The target is the divalent-cation tolerance protein CutA from Chlamydiota.

Target sequence: MSGEMIEIHWTSGSLDEARRISRYLVQERYVACAQIIPWVESIYMWDNKLETAQESKIIFKTRAENYDKIKTAIEQNCKYEVPEITWVKIDGGNKSYMDWLQASTFVEALSH

Starting nanobody, numbered sequentially: EVQLVESGGGLVQAGGSLRLSCVASGITVRIALLAWYRQPPGNERDWVATIYGDRTAYADSVKGRFTVSRDNAKNTLYLQMNSLEPEDTATYYCWDVRNLIWGQGTLVTVSS

Computed backbone of the complex, before any changes:
């Protein structure tokens, strides 16, 4: 999956958490951008009960090599024990945007 | 006003080496987010390498053969290309990623 661009989908229980972690990942250039949907309603079965939760949804655009690092950063800093951190491959896009996406991200951490 | 001027292209035999230069004005290359792209004849441009601070990233097709660097005193970005192959034939561009400014390009032709 080297060189492939992906969308990472993260669901956060807090908009403040979503903003804080997203700013870190963008500033470190582990992701090119973070799109925050500040309010989503999640409906699911948990412990045989129908549950509803109000959450924030974040979509990161980045290179596939960065998934594990981003997952770890989220897991170590988020409130949920088991957050959604899934990904899908970006199969295409307008050339100028895809160029920017690729040039804006790095795998290795900043030295300082 | 940002300007980027590439030079150093030419005709080289397979297995040879070439160093490209990108002289910048209107930005400081020490702190800039800069990339090399190449456009093979009849094809869309492809990402080659990015440099930002002490971080570099390379396309899989050039890893181990190409090295991006800069000379801060000359405000110049370099691309050292070793072990050149005919598929490296392209017009090479430098790109100021933040300002979305492209250079005019320098043609590299690798003969078999």
């Amino acid at each position: 999956m080297s060189g492939e661009m992906i969308e990472i989908h993260w669901t956060s229980g807090s908009l403040d958490e979503a903003r804080r972690i997203s700013r870190y990942l963008v500033q470190e250039r582990y992701v090119a951008c973070a799109q925050i949907i500040p309010w989503v309603e999640s409906i699911y079965m948990w412990d045989n009960k129908l549950e509803t939760a109000q959450e924030s949804k974040i979509i990161f655009k980045t290179r596939a090599e960065n998934y594990d690092k981003i997952k770890t950063a989220i897991e170590q800093n988020c409130k949920y024990e088991v957050p959604e951190i899934t990904w899908v491959k970006i199969d295409g896009g307008n050339k100028s945007y895809m160029d920017w996406l690729q040039a804006s991200t790095f795998v290795e951490a900043l030295s300082h | 006003e940002v300007q980027l001027v590439e030079s150093g292209g030419g005709l080289v035999q397979a297995g040879g080496s070439l160093r490209l230069s990108c002289v910048a004005s209107g930005i400081t290359v020490r702190i800039a987010l800069l990339a090399w792209y190449r456009q093979p004849p009849g094809n869309e441009r492809d990402w080659v390498a990015t440099i930002y601070g002490d971080r570099t990233a390379y396309a899989d097709s050039v890893k181990g053969r190409f090295t991006v660097s800069r000379d801060n005193a000359k405000n110049t970005l370099y691309l050292q290309m070793n072990s050149l192959e005919p598929e490296d034939t392209a017009t090479y561009y430098c790109w100021d990623v933040r300002n979305l400014i492209w250079g005019q390009g320098t043609l590299v032709t690798v003969s078999s």

All structures and binding changes here are computed predictions, not laboratory measurements.

Should the binder substitutions Ile51→Thr and Leu100→Trp go into the affinity-maturation round?

Prediction: Yes; they seem to boost binding. In CDR3, Leu100 has no steady contact, whereas tryptophan packs against the target's helical Ser96 and Trp100. Position 51, in CDR2, only grazes target Phe106 with either side chain. The added aromatic surface is the likelier cause, though this variant cannot separate the two. Both substitutions enter the reference, the best design so far.

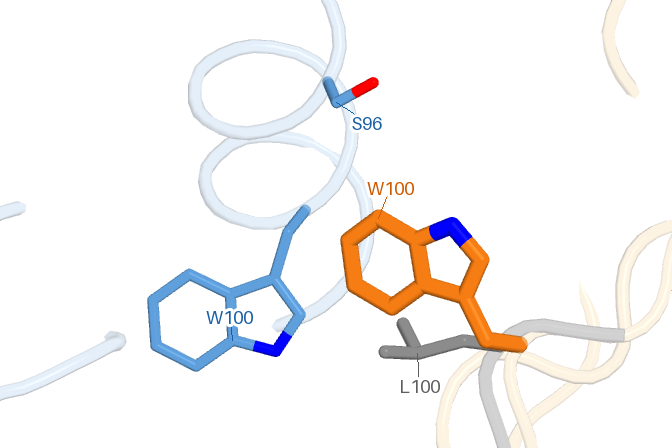
Binder Leu100→Trp beside target Ser96 and Trp100, with the old side chain gray, the new one orange and target residues blue. Only one of the repeated predictions is pictured each time, with dashes for its possible hydrogen bonds; the text counts only contacts that most of the models share.

Would a variant with Leu33→Ser and Ala57→Val be preferred over the reference for engaging the target?

Prediction: No, the reference binds far better. Leu33 in CDR1 and Ala57 in CDR2 both rest against Phe106, in a target loop. The variant has no reliable docked arrangement, so its contacts cannot be read. Small, polar serine may cover that ring poorly, but neither substitution is tested alone.

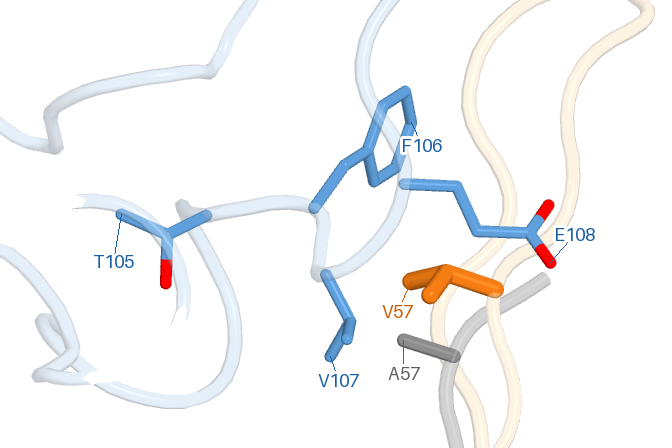
Binder Ala57→Val with target Thr105, Phe106, Val107 and Glu108.

Is Leu33→Phe something I'd regret ordering, binding-wise?

Prediction: Probably; binding gets worse. The CDR1 leucine's contact with target Phe106 gives way to phenylalanine packing against target Arg29, Ala103 and Ser104. Binder Arg98 also leaves the vicinity of target Arg29, with no net benefit. The rigid ring may be too bulky here, even though it touches more residues.

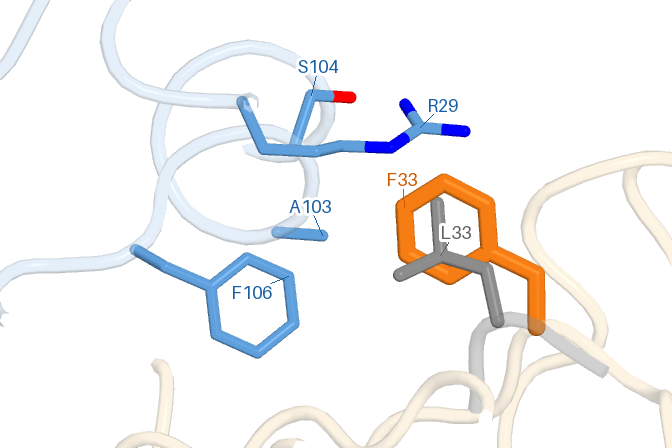
Binder Leu33→Phe with target Arg29, Ala103, Ser104 and Phe106.

Classify the effect of Arg30→Ser with Trp100→Gly on interface affinity: enhancing, neutral, or detrimental?

Prediction: Strongly detrimental. Position 30, in CDR1, has no consistent target contact before or after. Glycine in CDR3 gives up the packing against target Ser96 and Trp100 and may loosen the loop. That is the visible loss, although an indirect role for binder Arg30 remains possible.

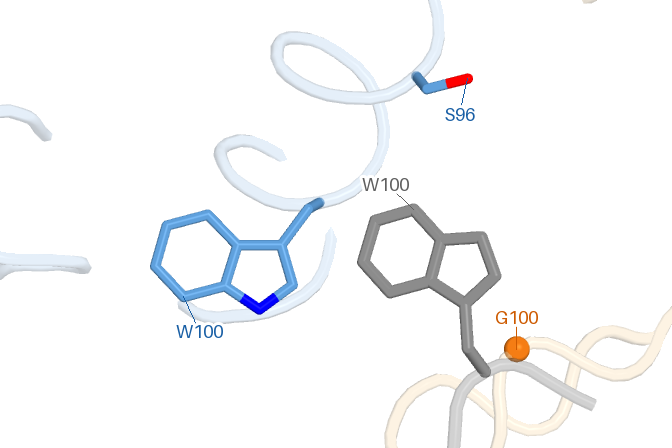
Binder Trp100→Gly with target Ser96 and Trp100.

Arg98→Glu: good idea or bad idea for binding?

Prediction: Good idea; affinity rises. The CDR3 arginine sits near the target's loop residue Arg29, placing two positive charges together. Glutamate forms a salt bridge there, and turning repulsion into attraction probably explains the gain. Binder Asp60 also picks up packing against target Ser2. Glu98 joins the reference.

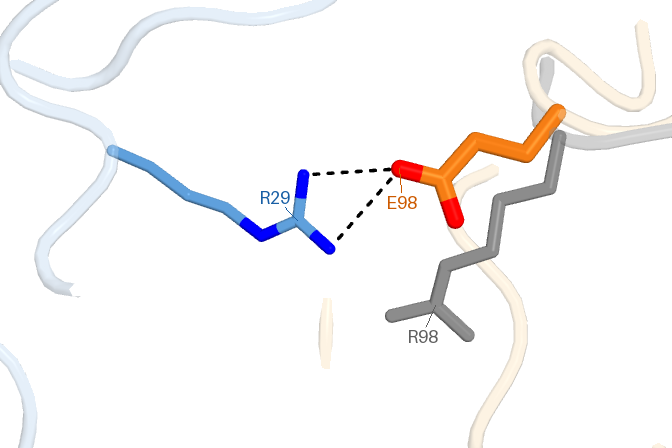
Binder Arg98→Glu with target Arg29.

Should Ala35→Tyr go into the affinity-maturation round?

Prediction: No; it seems to undermine binding severely. The CDR1 alanine only brushes target Ala103. Tyrosine packs on that residue and hydrogen-bonds to its backbone, but the whole binder shifts. Binder Leu33 trades target Phe106 for Arg29 and Ser104, and binder Tyr52 gains a hydrogen bond to the backbone of target Gln27. Meanwhile, framework Tyr37 loses its hydrogen bond and packing with target Asp99. The large side chain apparently levers the binder out of a better fit.

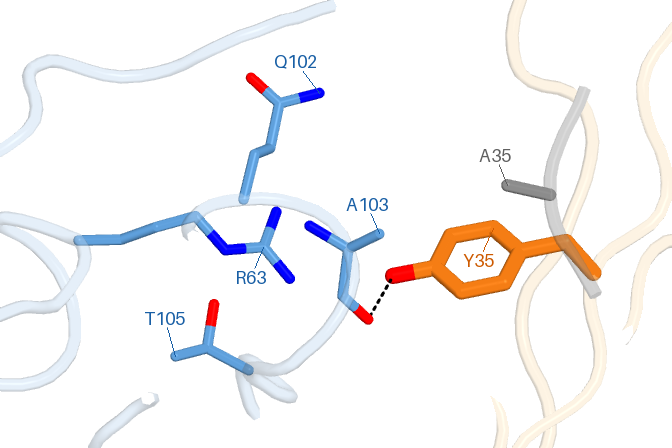
Binder Ala35→Tyr with target Arg63, Gln102, Ala103 and Thr105.

Would the Arg55→Val variant be preferred over the reference for engaging the target?

Prediction: No; they bind about equally. This CDR2 arginine hydrogen-bonds to the backbones of target Glu28 and Glu108 and lies against Phe106 and Leu110. Valine loses both bonds but packs on target Phe106, Glu108 and Leu110. Either the bonds contribute little or the compact hydrophobic contact compensates. The reference keeps Arg55.

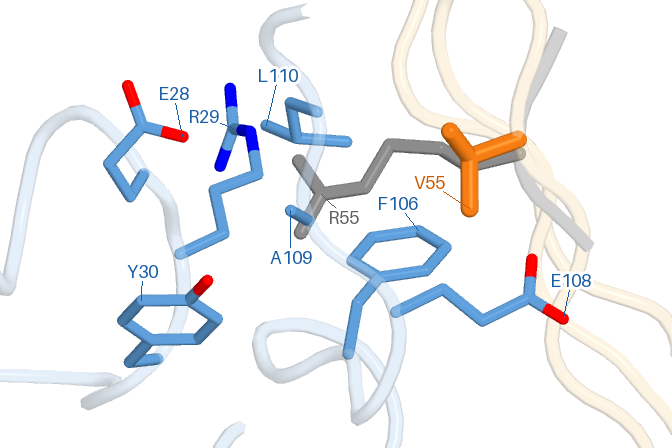
Binder Arg55→Val with target Glu28, Phe106, Glu108 and Leu110.

Is Thr50→Trp with Arg55→Ile something I'd regret ordering, binding-wise?

Prediction: Very probably; binding gets much worse. Both positions are in CDR2, where Thr50 fits against target Ala103 and Phe106, next to the region Arg55 contacts. No dependable binding pose emerges for the variant. Tryptophan could overfill the threonine's space, but the isoleucine may share the blame.

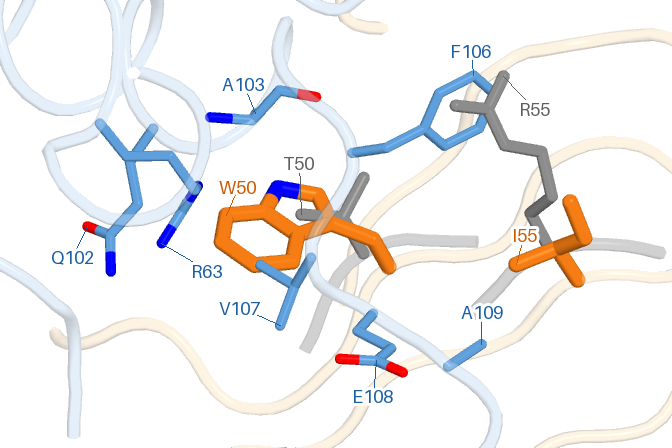
Binder Thr50→Trp and Arg55→Ile with target Gln102, Ala103, Phe106 and Glu108.

Classify the effect of Ala57→Ile on interface affinity: enhancing, neutral, or detrimental?

Prediction: Enhancing. Alanine at this CDR2 position reaches only target Phe106. Isoleucine keeps that contact and extends to target Val107 and the strand residue Arg63, while binder Asp60 stops packing on target Ser2. The longer hydrophobic side chain seems to fill available space. This also casts suspicion on Ser33 in the earlier Ser33/Val57 variant, without clearing valine. Ile57 is carried forward.

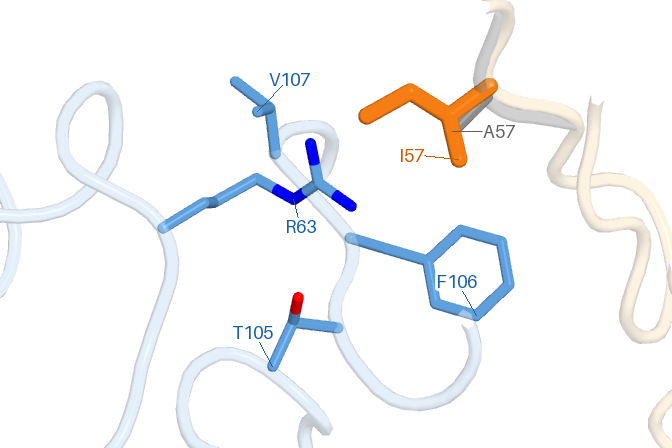
Binder Ala57→Ile with target Arg63, Phe106 and Val107.

Arg55→Phe: good idea or bad idea for binding?

Prediction: Bad idea; binding drops sharply. In the current reference, Arg55 hydrogen-bonds to the backbone of target Glu28, packs on Phe106 and lies near the like-charged Arg29. Phenylalanine packs on target Phe106 and His112 and loses the bond. Elsewhere, binder Thr50 loses target Ala103, and binder Ile57 loses target Arg63. Since valine was tolerated without that bond, the likelier problem is a bulky ring disturbing its CDR2 neighbours.

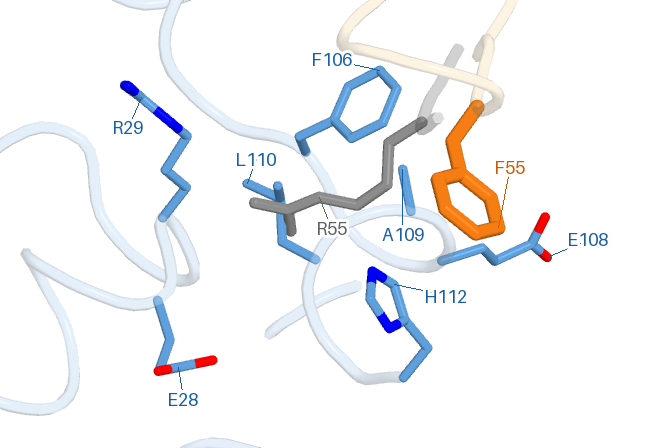
Binder Arg55→Phe with target Glu28, Arg29, Phe106 and His112.

Should Asp54→Ala go into the affinity-maturation round?

Prediction: Optional; binding seems essentially unaffected. Neither side chain at this CDR2 position holds a lasting contact with the target, so removing the charge presumably costs and gains little. Asp54 stays in the reference.

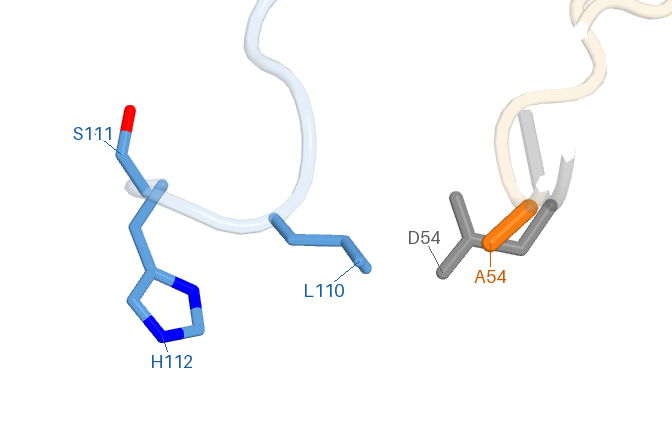
Binder Asp54→Ala with target Leu110, Ser111 and His112.

Would a variant with Thr51→Gly and Arg55→Ile be preferred over the reference for engaging the target?

Prediction: No, the reference binds much better. Position 51 remains at the fringe of target Phe106. Isoleucine at 55 packs on target Phe106 and Leu110 and drops the bond to Glu28, much as the tolerated valine did, so the contacts do not explain so large a fall. Glycine may make CDR2 too flexible, or isoleucine may fit less well than valine.

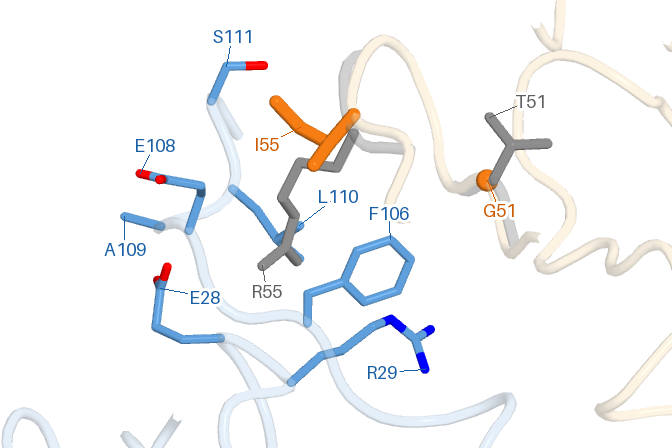
Binder Thr51→Gly and Arg55→Ile with target Glu28, Arg29, Phe106 and Leu110.

Is Leu33→Phe with Thr51→Leu something I'd regret ordering, binding-wise?

Prediction: Very likely; binding gets far worse. Phenylalanine in CDR1 keeps the leucine's contact with target Phe106 and adds Arg29, Ala103 and Ser104. Leu51, like threonine, hardly reaches Phe106. Binder Arg55 gains packing on target Arg29, and binder Asp60 on target Ser2. These additions do not account for the decline. Phe33 is the stronger suspect, having already done poorly alone.

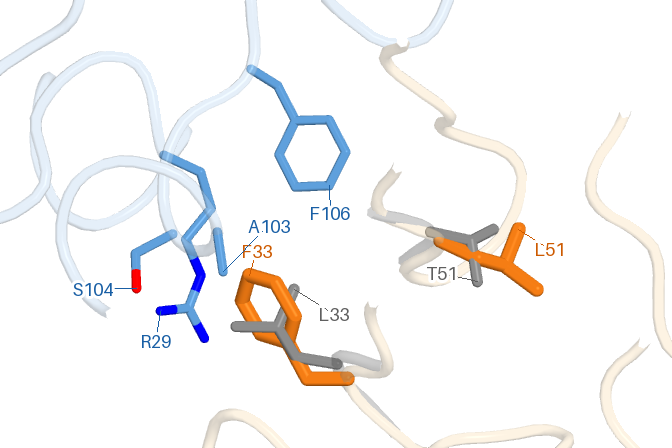
Binder Leu33→Phe and Thr51→Leu with target Arg29, Ala103, Ser104 and Phe106.

Classify the effect of Glu98→Gly with Trp100→Gly on interface affinity: enhancing, neutral, or detrimental?

Prediction: Detrimental. CDR3 loses both its salt bridge to target Arg29 and its packing against target Ser96 and Trp100, and neither glycine offers a replacement. Both losses plausibly matter, but their shares are unknown. The drop is milder than for the Ser30/Gly100 variant, which was compared with an earlier reference, so that result should not be put down to the missing tryptophan alone.

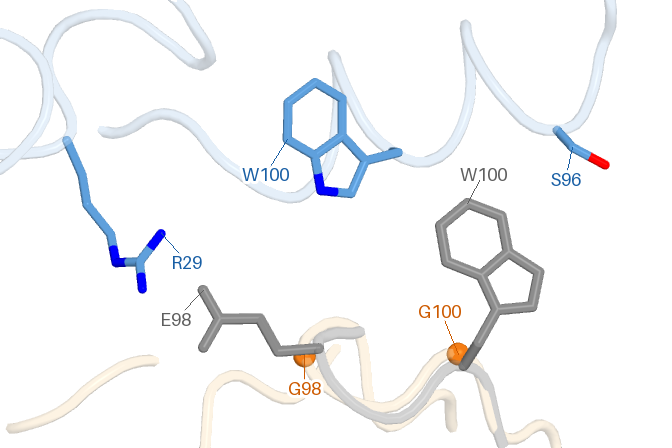
Binder Glu98→Gly and Trp100→Gly with target Arg29, Ser96 and Trp100.

Thr51→Ile: good idea or bad idea for binding?

Prediction: Neither, really; binding holds about steady. This restores the starting CDR2 residue, and both side chains only skim target Phe106. The result suggests that the first variant's gain came mainly from Leu100→Trp. The reference retains Thr51.

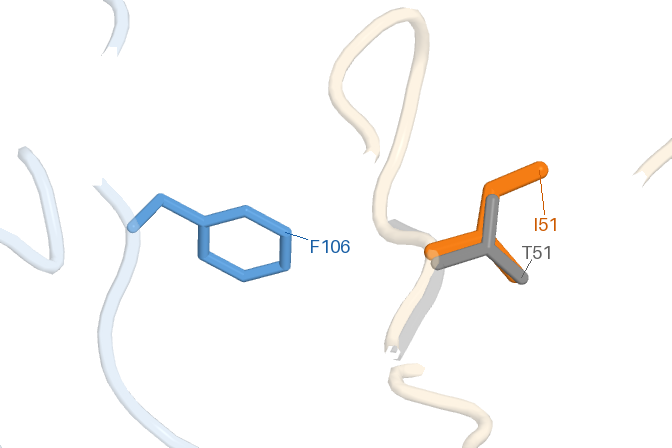
Binder Thr51→Ile with target Phe106.

Should Leu33→Phe, made alone on the current reference, go into the affinity-maturation round?

Prediction: No; it seems to undermine binding badly. The ring touches target Arg29, Ala103, Ser104 and Phe106, where leucine touches only Phe106. Phenylalanine thus does poorly whether or not that contact survives, and it needs no help from Leu51 to cause a large drop. Crowding in CDR1 is a reasonable inference, though the contacts alone do not establish it.

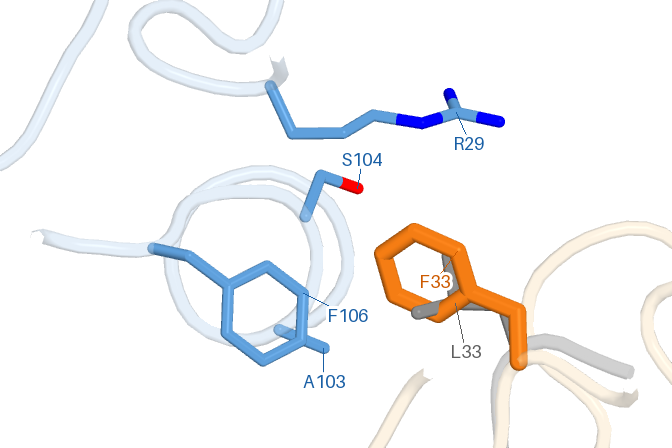
Binder Leu33→Phe with target Arg29, Ala103, Ser104 and Phe106.

The best design overall carries Ile51→Thr, Ala57→Ile, Arg98→Glu and Leu100→Trp. Its interface is modelled with confidence, and it is predicted to bind far better than the starting nanobody.

Final sequence: EVQLVESGGGLVQAGGSLRLSCVASGITVRIALLAWYRQPPGNERDWVATTYGDRTIYADSVKGRFTVSRDNAKNTLYLQMNSLEPEDTATYYCWDVENWIWGQGTLVTVSS

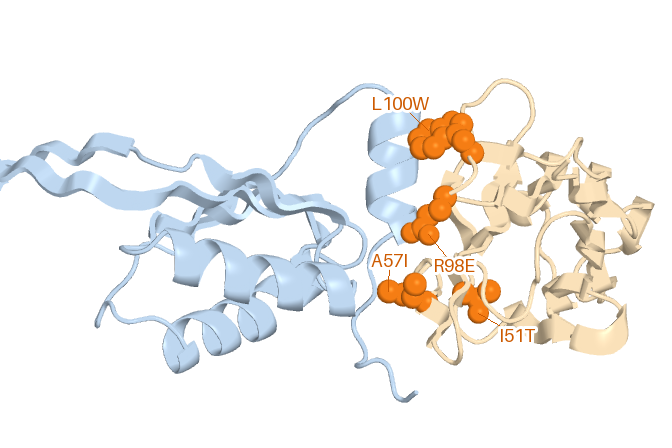
The final complex, with the target pale blue, the binder pale orange and side chains that differ from the start as orange spheres.

The predictions favor a binder that surrounds target Phe106 with well-fitted side chains: leucine at 33, threonine at 50, tyrosine at 52 and isoleucine at 57, the last also reaching target Arg63 and Val107. They favor a negative charge at binder position 98, opposite target Arg29, and a large aromatic residue at 100, against target Ser96 and Trp100. The best design also keeps its other grips on that target helix: binder Tyr37 and Arg45 engage Asp99, binder Trp47 covers Gln102, and binder Trp95 and Val97 meet Ala103. None of these four binder residues was varied.

Binder position 51 accepts threonine or isoleucine, 54 accepts aspartate or alanine, and 55 accepted valine in place of arginine on an earlier reference. The predictions argue against aromatic bulk at 33, 35 and 55, and against a positive charge at 98. Less certainly, because these came in pairs, they disfavor serine at 33, tryptophan at 50, isoleucine at 55 and glycine at 51, 98 or 100. Extra contacts appear to help only where there is room for them without displacing the rest of the interface.